Biochemist: What are we starting from?

Structural biologist: A 79-residue minibinder against the acyl-coenzyme A thioesterase THEM4 from Agarivorans. All structures and binding outcomes here are computed, not measured.

Biochemist: Here is the target: MNKLQPANHQHCIACGDPQLNTYSMGVTFSLNQLKEAWATVKLGDRYQGYSGVLHGGVISTLLDDAMVNRLFFEGVEAMTAELKVRFVRPIPVSQTLRLSAQLVGERRGIYSLTASLCVDQLIYAKAQAKFIASGPR

And the starting binder: GEFDVEEVAADLEEFVELRRSLRRRGIDVSKGAIEYAKRGFKEYFEEKGREENFEKFAEIFDAFIFNEEALKERLKLLQ

Predicted complex (target, then binder):
């Protein structure tokens, strides 16, 4: 799996190289035939908020990073300008999480994306976000 | 061809508002990102066969993008 991840993102707390950031969750995204960025990750109790339940901020970080990675597959580096997260069900720690993100569209430098987090094929959280390109251009 | 003035204005206003949101968080949108957005508008005018109108639009774009900066600098002189 090579990195379309730019060098200035290699320290990300979600998908950064764990050798460069030991706090990285080590999430690695792939692009599927439906043009969705997807990954799986399992996070233990160090990521809890309330006992046994994954922290909402961690959930938000994962959803945001999934969308960021979807943009990497477009060759786009972007800053999250707006993030909306809906928490559908509490997520127990130590569950296998499936993240997916898709590009809704681009309009004059504004990228719109959606993402979801599933456990056992059920949606537990989802997000919408808008990004502004921030790469070397 | 005709271009949609309301669509162009709405898109510019959204870009400005999202940029303002980032700036409230201490994140300044790079010159490259601003030029990339501006190029998106240029391509829109080109698709409509209205490249000549882009020059006027570019002046409006620059005024919106840099007017807030000039205003902030002037307000700092009062402090």
């Amino acid at each position: 799996m090579n990195k379309l991840q730019p060098a200035n993102h290699q320290h990300c707390i979600a998908c950064g190289d764990p050798q460069l950031n030991t706090y990285s969750m080590g999430v690695t995204f792939s692009l599927n035939q439906l043009k969705e960025a997807w990954a799986t990750v399992k996070l233990g109790d160090r990521y809890q908020g309330y006992s046994g339940v994954l922290h909402g901020g961690v959930i938000s970080t994962l959803l945001d990073d999934a969308m960021v990675n979807r943009l990497f597959f477009e060759g786009v580096e972007a800053m999250t300008a707006e993030l909306k997260v809906r928490f559908v069900r509490p997520i127990p720690v130590s569950q296998t999480l499936r993240l997916s993100a898709q590009l809704v569209g681009e309009r004059r430098g504004i990228y719109s994306l959606t993402a979801s987090l599933c456990v056992d094929q059920l949606i537990y959280a989802k997000a919408q976000a808008k990004f502004i390109a921030s790469g070397p251009r | 061809g005709e271009f949609d003035v309301e669509e162009v204005a709405a898109d510019l206003e959204e870009f400005v508002e999202l940029r303002r949101s980032l700036r409230r968080r201490g994140i300044d949108v790079s010159k490259g990102a601003i030029e990339y957005a501006k190029r998106g508008f240029k391509e829109y005018f080109e698709e409509k066969g209205r490249e000549e109108n882009f020059e006027k639009f570019a002046e409006i774009f620059d005024a919106f993008i840099f007017n807030e900066e000039a205003l902030k600098e002037r307000l700092k002189l009062l402090q």

How does it sit?

Structural biologist: Its first helix lies across the target's strands. Binder E7 and D11 pair with target R107 and R108, and E14 with K130. Binder F15, L18, L22, I27 and V29 cover a hydrophobic patch formed by target M79, A81, I110 and I132. From the second helix, Y36 touches target G109, while F41 and Y44 lean on R108.

Biochemist: What does L22R do to the binder?

Structural biologist: It is expected to hurt. The leucine rests against target M79, A81 and I132, whereas the arginine variant has no reliable placement. That greasy patch probably accommodates a charge poorly.

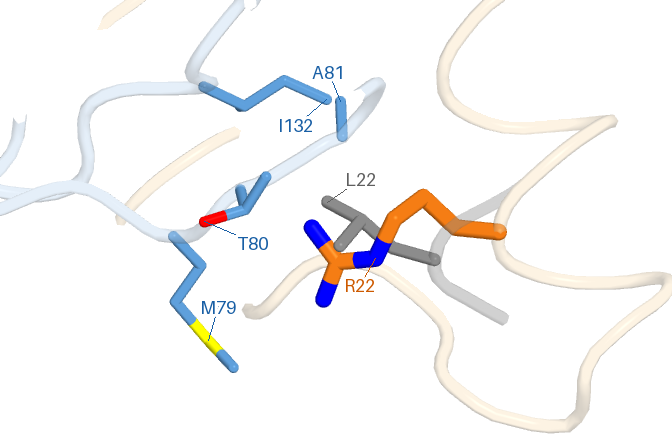
L22R beside target M79, T80, A81 and I132, with the old side chain gray, the new orange and target residues blue. Here and below, any dashes link polar atoms that lie close in one sampled model; the text goes by what most predictions agree on, which may be fewer bonds.

Biochemist: And A33G, in the second helix?

Structural biologist: It scores level with the start, which we keep. Alanine touches target A133, and glycine makes a backbone hydrogen bond there instead. Binder V29 gains contacts while Y36 loses G109, so the changes may cancel.

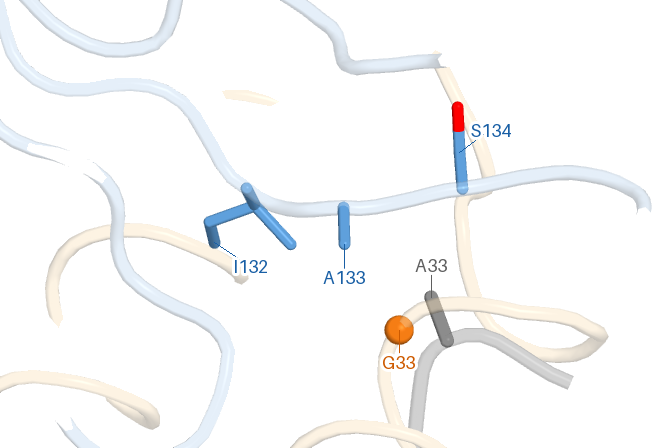
A33G near target I132, A133 and S134.

Biochemist: What about I27F/F41E?

Structural biologist: That is a much poorer predicted binder. Originally I27, in the binder's strand, touches target M79, and F41 lies against R108. The variant cannot be docked with confidence, and either replacement could be responsible.

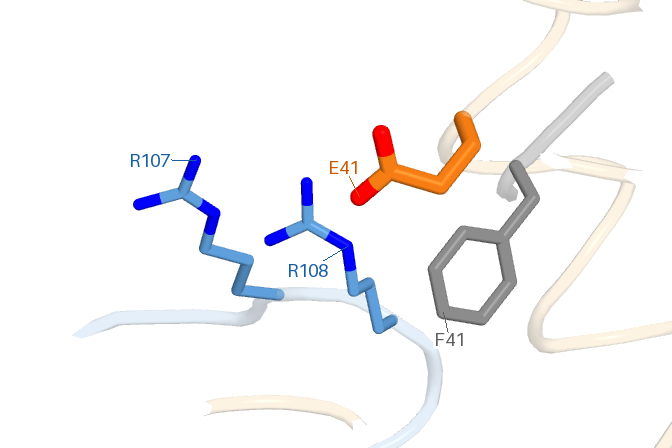
F41E near target R107 and R108.

Biochemist: D11E/Y44Q?

Structural biologist: It scores below the start, with no dependable binding arrangement. D11 bridges target R107 and R108, and Y44 lies against R108. Glutamate keeps the charge but changes the reach, and glutamine removes a ring; either might matter.

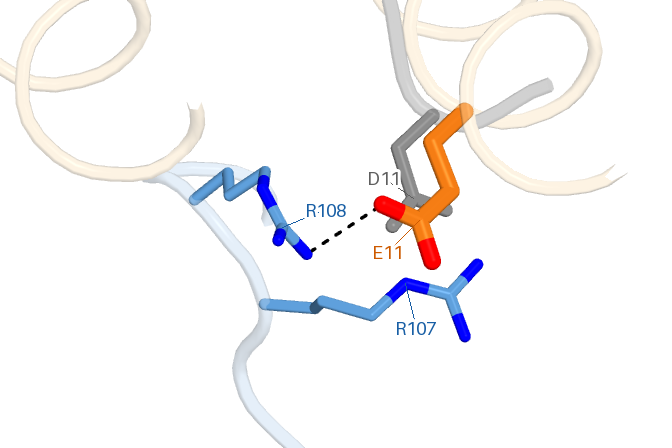
D11E beside target R107 and R108.

Biochemist: How does E17R/A37S fare?

Structural biologist: It is predicted to bind more tightly and becomes the current lead. In the first helix, E17 has no lasting contact, but arginine forms a salt bridge with target E82. In the second, A37 only grazes R108 and G109, while serine hydrogen-bonds to the R108 backbone. Both supply plausible polar partners, so neither gets sole credit.

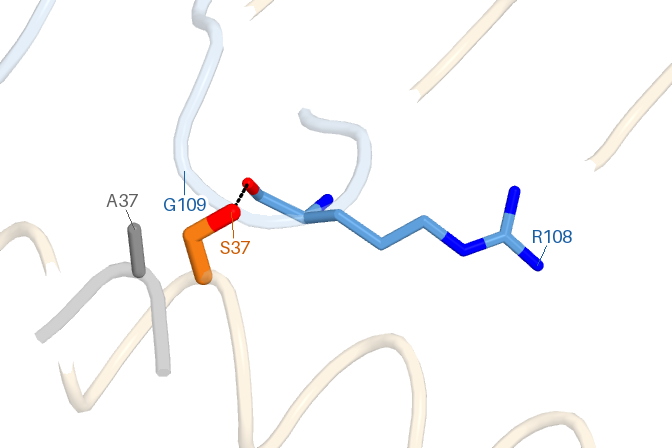
A37S beside target R108 and G109.

Biochemist: Building on that, G32S/F61H?

Structural biologist: The pair is expected to hurt. Neither position, in the second and third helices, holds a target contact before or after. Binder Y36 loses G109 and D11 gains contact with R107, but that hardly explains the result.

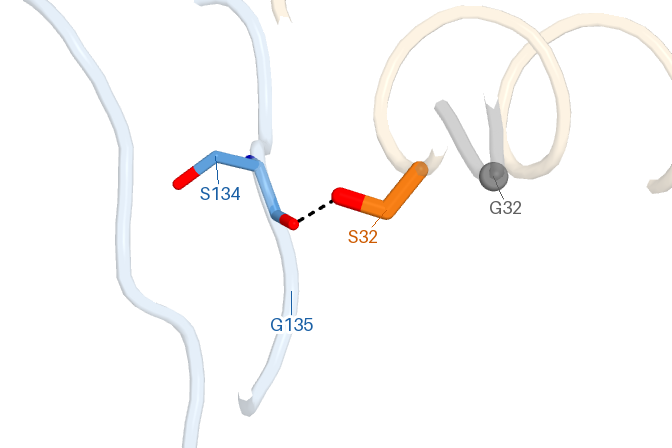
G32S near target S134 and G135.

Biochemist: And G32S/A33G?

Structural biologist: This scores below the current lead. Serine gains contact with target S134, while position 33 only brushes I132 and A133 either way. Since A33G alone was neutral earlier, suspicion falls on the serine or the combination.

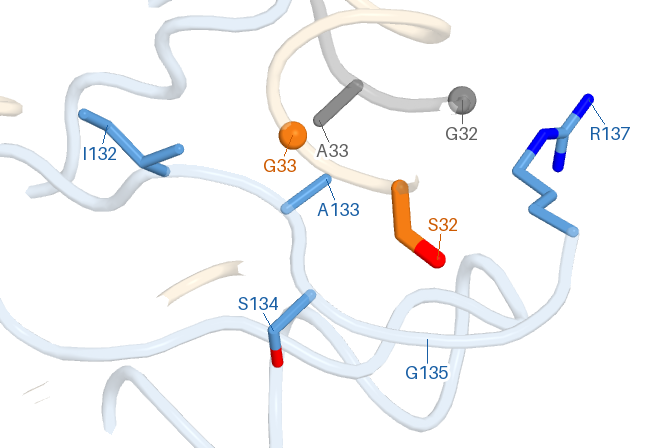
G32S/A33G near target I132, A133, S134, G135 and R137.

Biochemist: What happens with Y36R?

Structural biologist: It is a better predicted binder, and we carry it forward. Tyrosine touches target G109 and R137; arginine keeps G109 and hydrogen-bonds to Y111. A long, flexible hydrogen-bond donor seems to suit this edge, which also holds the acidic E106.

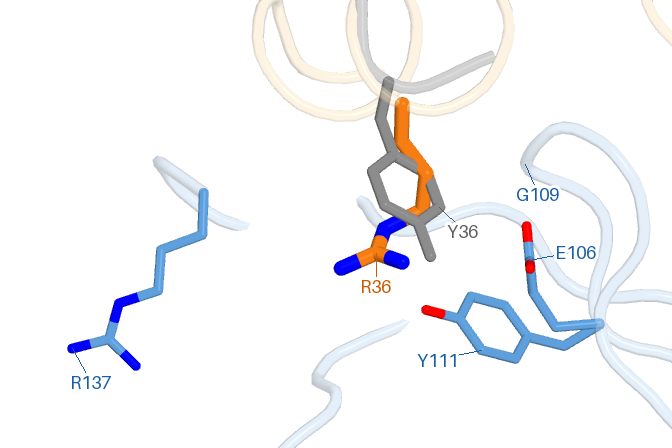
Y36R among target E106, G109, Y111 and R137.

Biochemist: How about I27F/A33G?

Structural biologist: It scores above the current lead and replaces it. Isoleucine reaches only target M79, whereas phenylalanine also covers G135 and P136, and neighboring binder G26 gains a backbone hydrogen bond with R137. Position 33 loosens its contact with A133. Given the earlier neutral A33G, the larger ring probably contributes, which also casts suspicion on F41E in I27F/F41E.

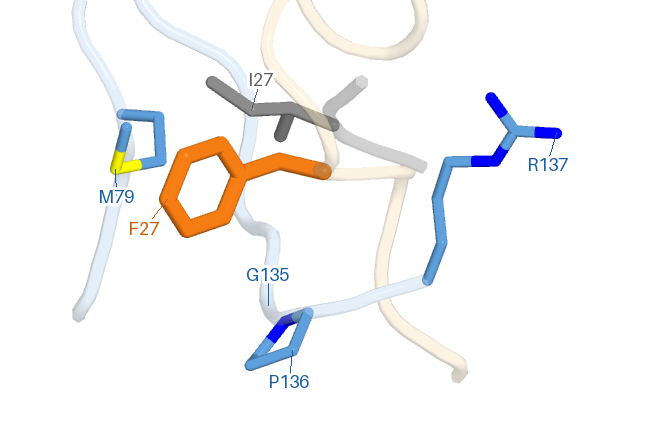
I27F beside target M79, G135, P136 and R137.

Biochemist: Then F27E/D28F?

Structural biologist: It is predicted to bind far more weakly, with no trustworthy placement. In the current lead, F27 covers target M79, G135 and P136, while D28 pairs its backbone with G135 and touches R137. Putting charge on the nonpolar surface, or bulk next door, could unseat this strand.

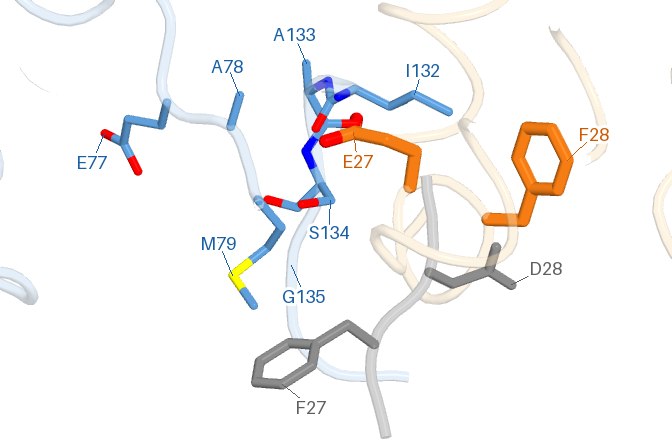
F27E/D28F laid onto the earlier design's pose, near target M79, I132, S134 and G135.

Biochemist: What of L22A/Y44D?

Structural biologist: That scores far below the current lead. Alanine keeps target M79 but loses A81 and I132. Aspartate retains the tyrosine's contact with R108 and adds a salt bridge, while binder E7 loses its own bridge there. Lost hydrophobic packing is a plausible cause, though the replacements aren't separated.

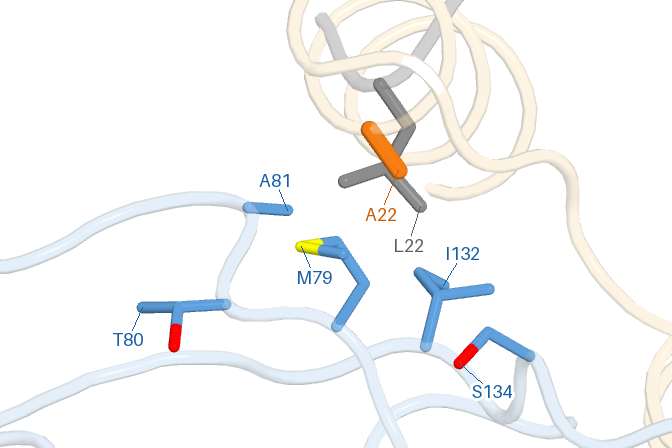
L22A near target M79, A81 and I132.

Biochemist: S21N/R74L?

Structural biologist: This is expected to help, and it becomes the current lead. Asparagine hydrogen-bonds to the target A81 backbone, just as serine does, and position 74, in the fourth helix, has no steady contact either way. Binder E2 and V8 now engage R108, while E7 and Y44 let go of it. The contacts offer no clear explanation.

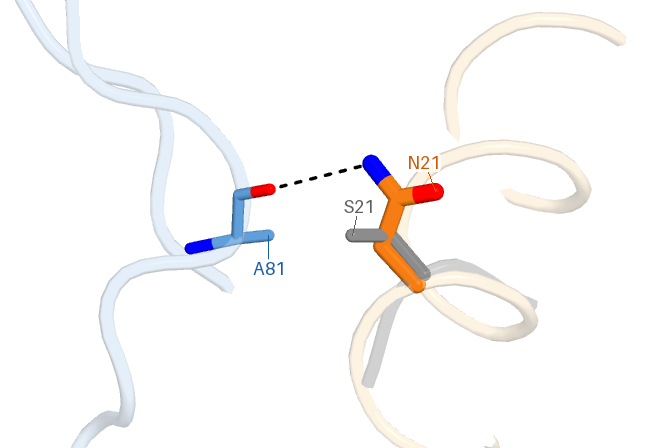
S21N beside target A81.

Biochemist: And F27V/S30Y?

Structural biologist: It is a much poorer predicted binder. Valine keeps target M79 but misses G135 and P136. Binder S30, in a loop, makes two hydrogen bonds to the A133 backbone; tyrosine loses both and keeps only contact with S134. Either loss could loosen this segment.

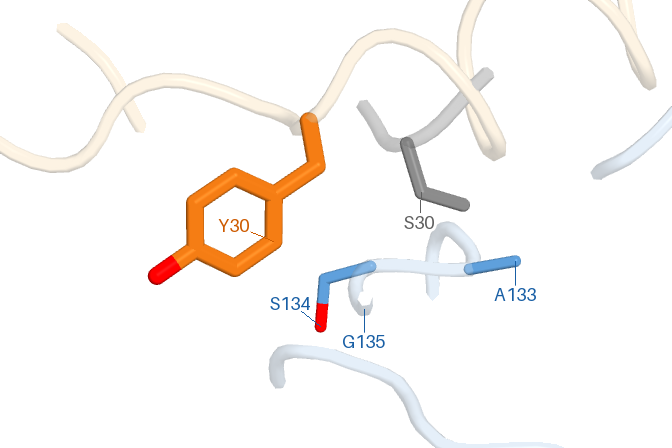
S30Y near target A133, S134 and G135.

Biochemist: What about G32S/L77V?

Structural biologist: It is predicted to bind more weakly. Unlike glycine, serine skims target M79 and I132 through G135, while position 77, in the fourth helix, stays out of contact. Binder E2 and V8 lose R108, despite gains elsewhere. Every G32S variant has scored below its lead, suggesting glycine is preferred, though serine never appears alone.

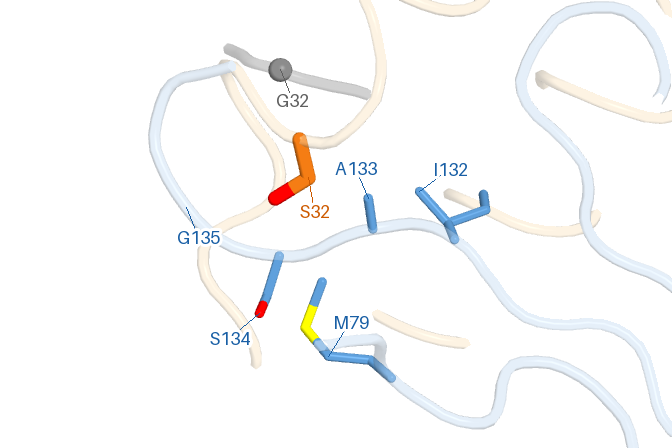
G32S near target M79 and I132 through G135, with the old binder laid onto the new pose.

Biochemist: E14F/G40Q?

Structural biologist: That is expected to hurt badly, and no convincing complex emerges. Binder E14, although close to the like-charged E82, touches target I110 and pairs with K130; phenylalanine cannot make that salt bridge. G40 just grazes R108, where glutamine might crowd. Their effects can't be told apart.

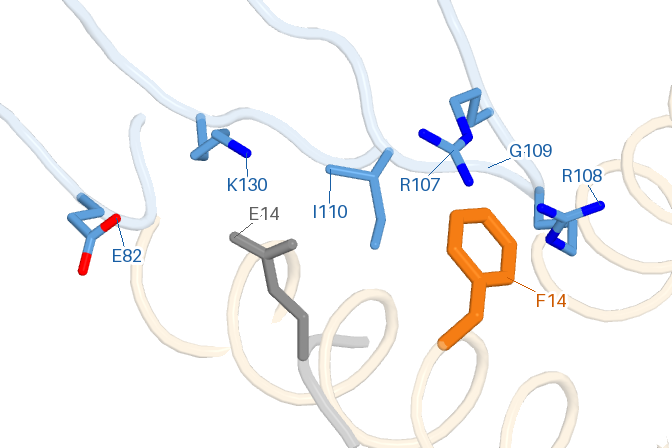
E14F laid onto the earlier design's pose, near target E82, I110 and K130.

Biochemist: And K31P?

Structural biologist: It scores far below the current lead, and its placement is uncertain. K31 has no persistent target contact, so the effect is presumably structural: proline restricts the backbone and may distort the start of the second helix, beside S30.

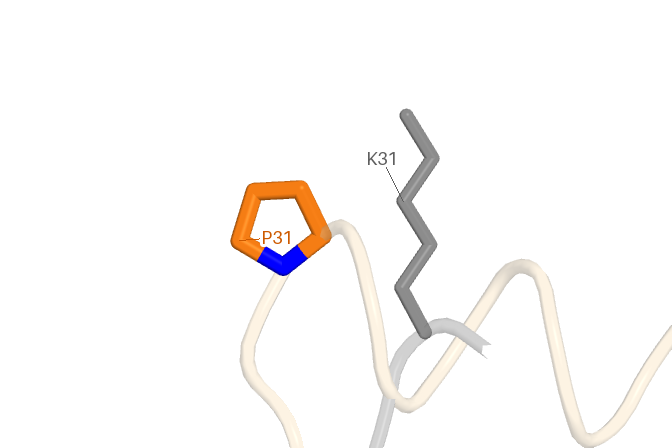
K31P laid onto the earlier design's pose, with no target residue close enough to be drawn.

Biochemist: Which design comes out best overall?

Structural biologist: The one carrying E17R/S21N/I27F/A33G/Y36R/A37S/R74L. It is predicted to bind far more tightly than the start, with a confidently modelled interface in which binder R36 pairs with target E106.

Its sequence is: GEFDVEEVAADLEEFVRLRRNLRRRGFDVSKGGIERSKRGFKEYFEEKGREENFEKFAEIFDAFIFNEEALKELLKLLQ

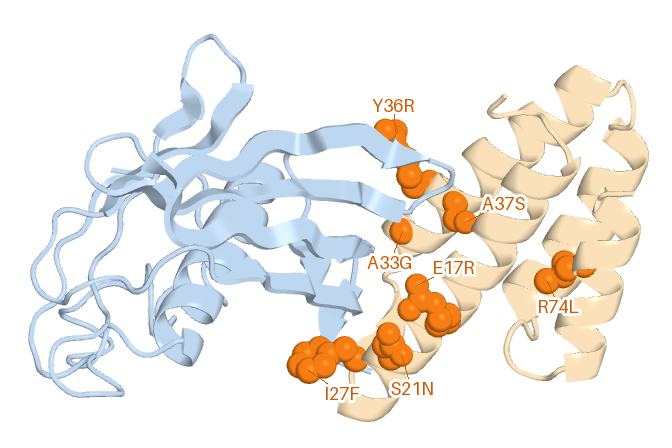
The whole final complex, with the target pale blue, the binder pale orange and side chains differing from the start as orange spheres.

Biochemist: So what does this target want from a binder?

Structural biologist: The predictions favor a hydrophobic center, with binder F15, L18, L22 and V29 over target M79, A81, I110 and I132, and an aromatic F27 extending to P136. Beside it, binder G26, D28 and S30 pair with the target backbone from A133 to R137.

Around that center, they favor complementary charges: acids at binder 7, 11 and 14 for target R107, R108 and K130, and arginines at 17 and 36 for E82 and E106. Binder N21, R25 and S37 add hydrogen bonds to the target backbone, and F41 lies against R108.

They argue against arginine at binder 22 and proline at 31. Less certainly, since these came in pairs, avoid shrinking 22 or 27, putting acid at 27 or 41, adding bulk at 28, 30 or 40, and replacing D11, E14 or G32.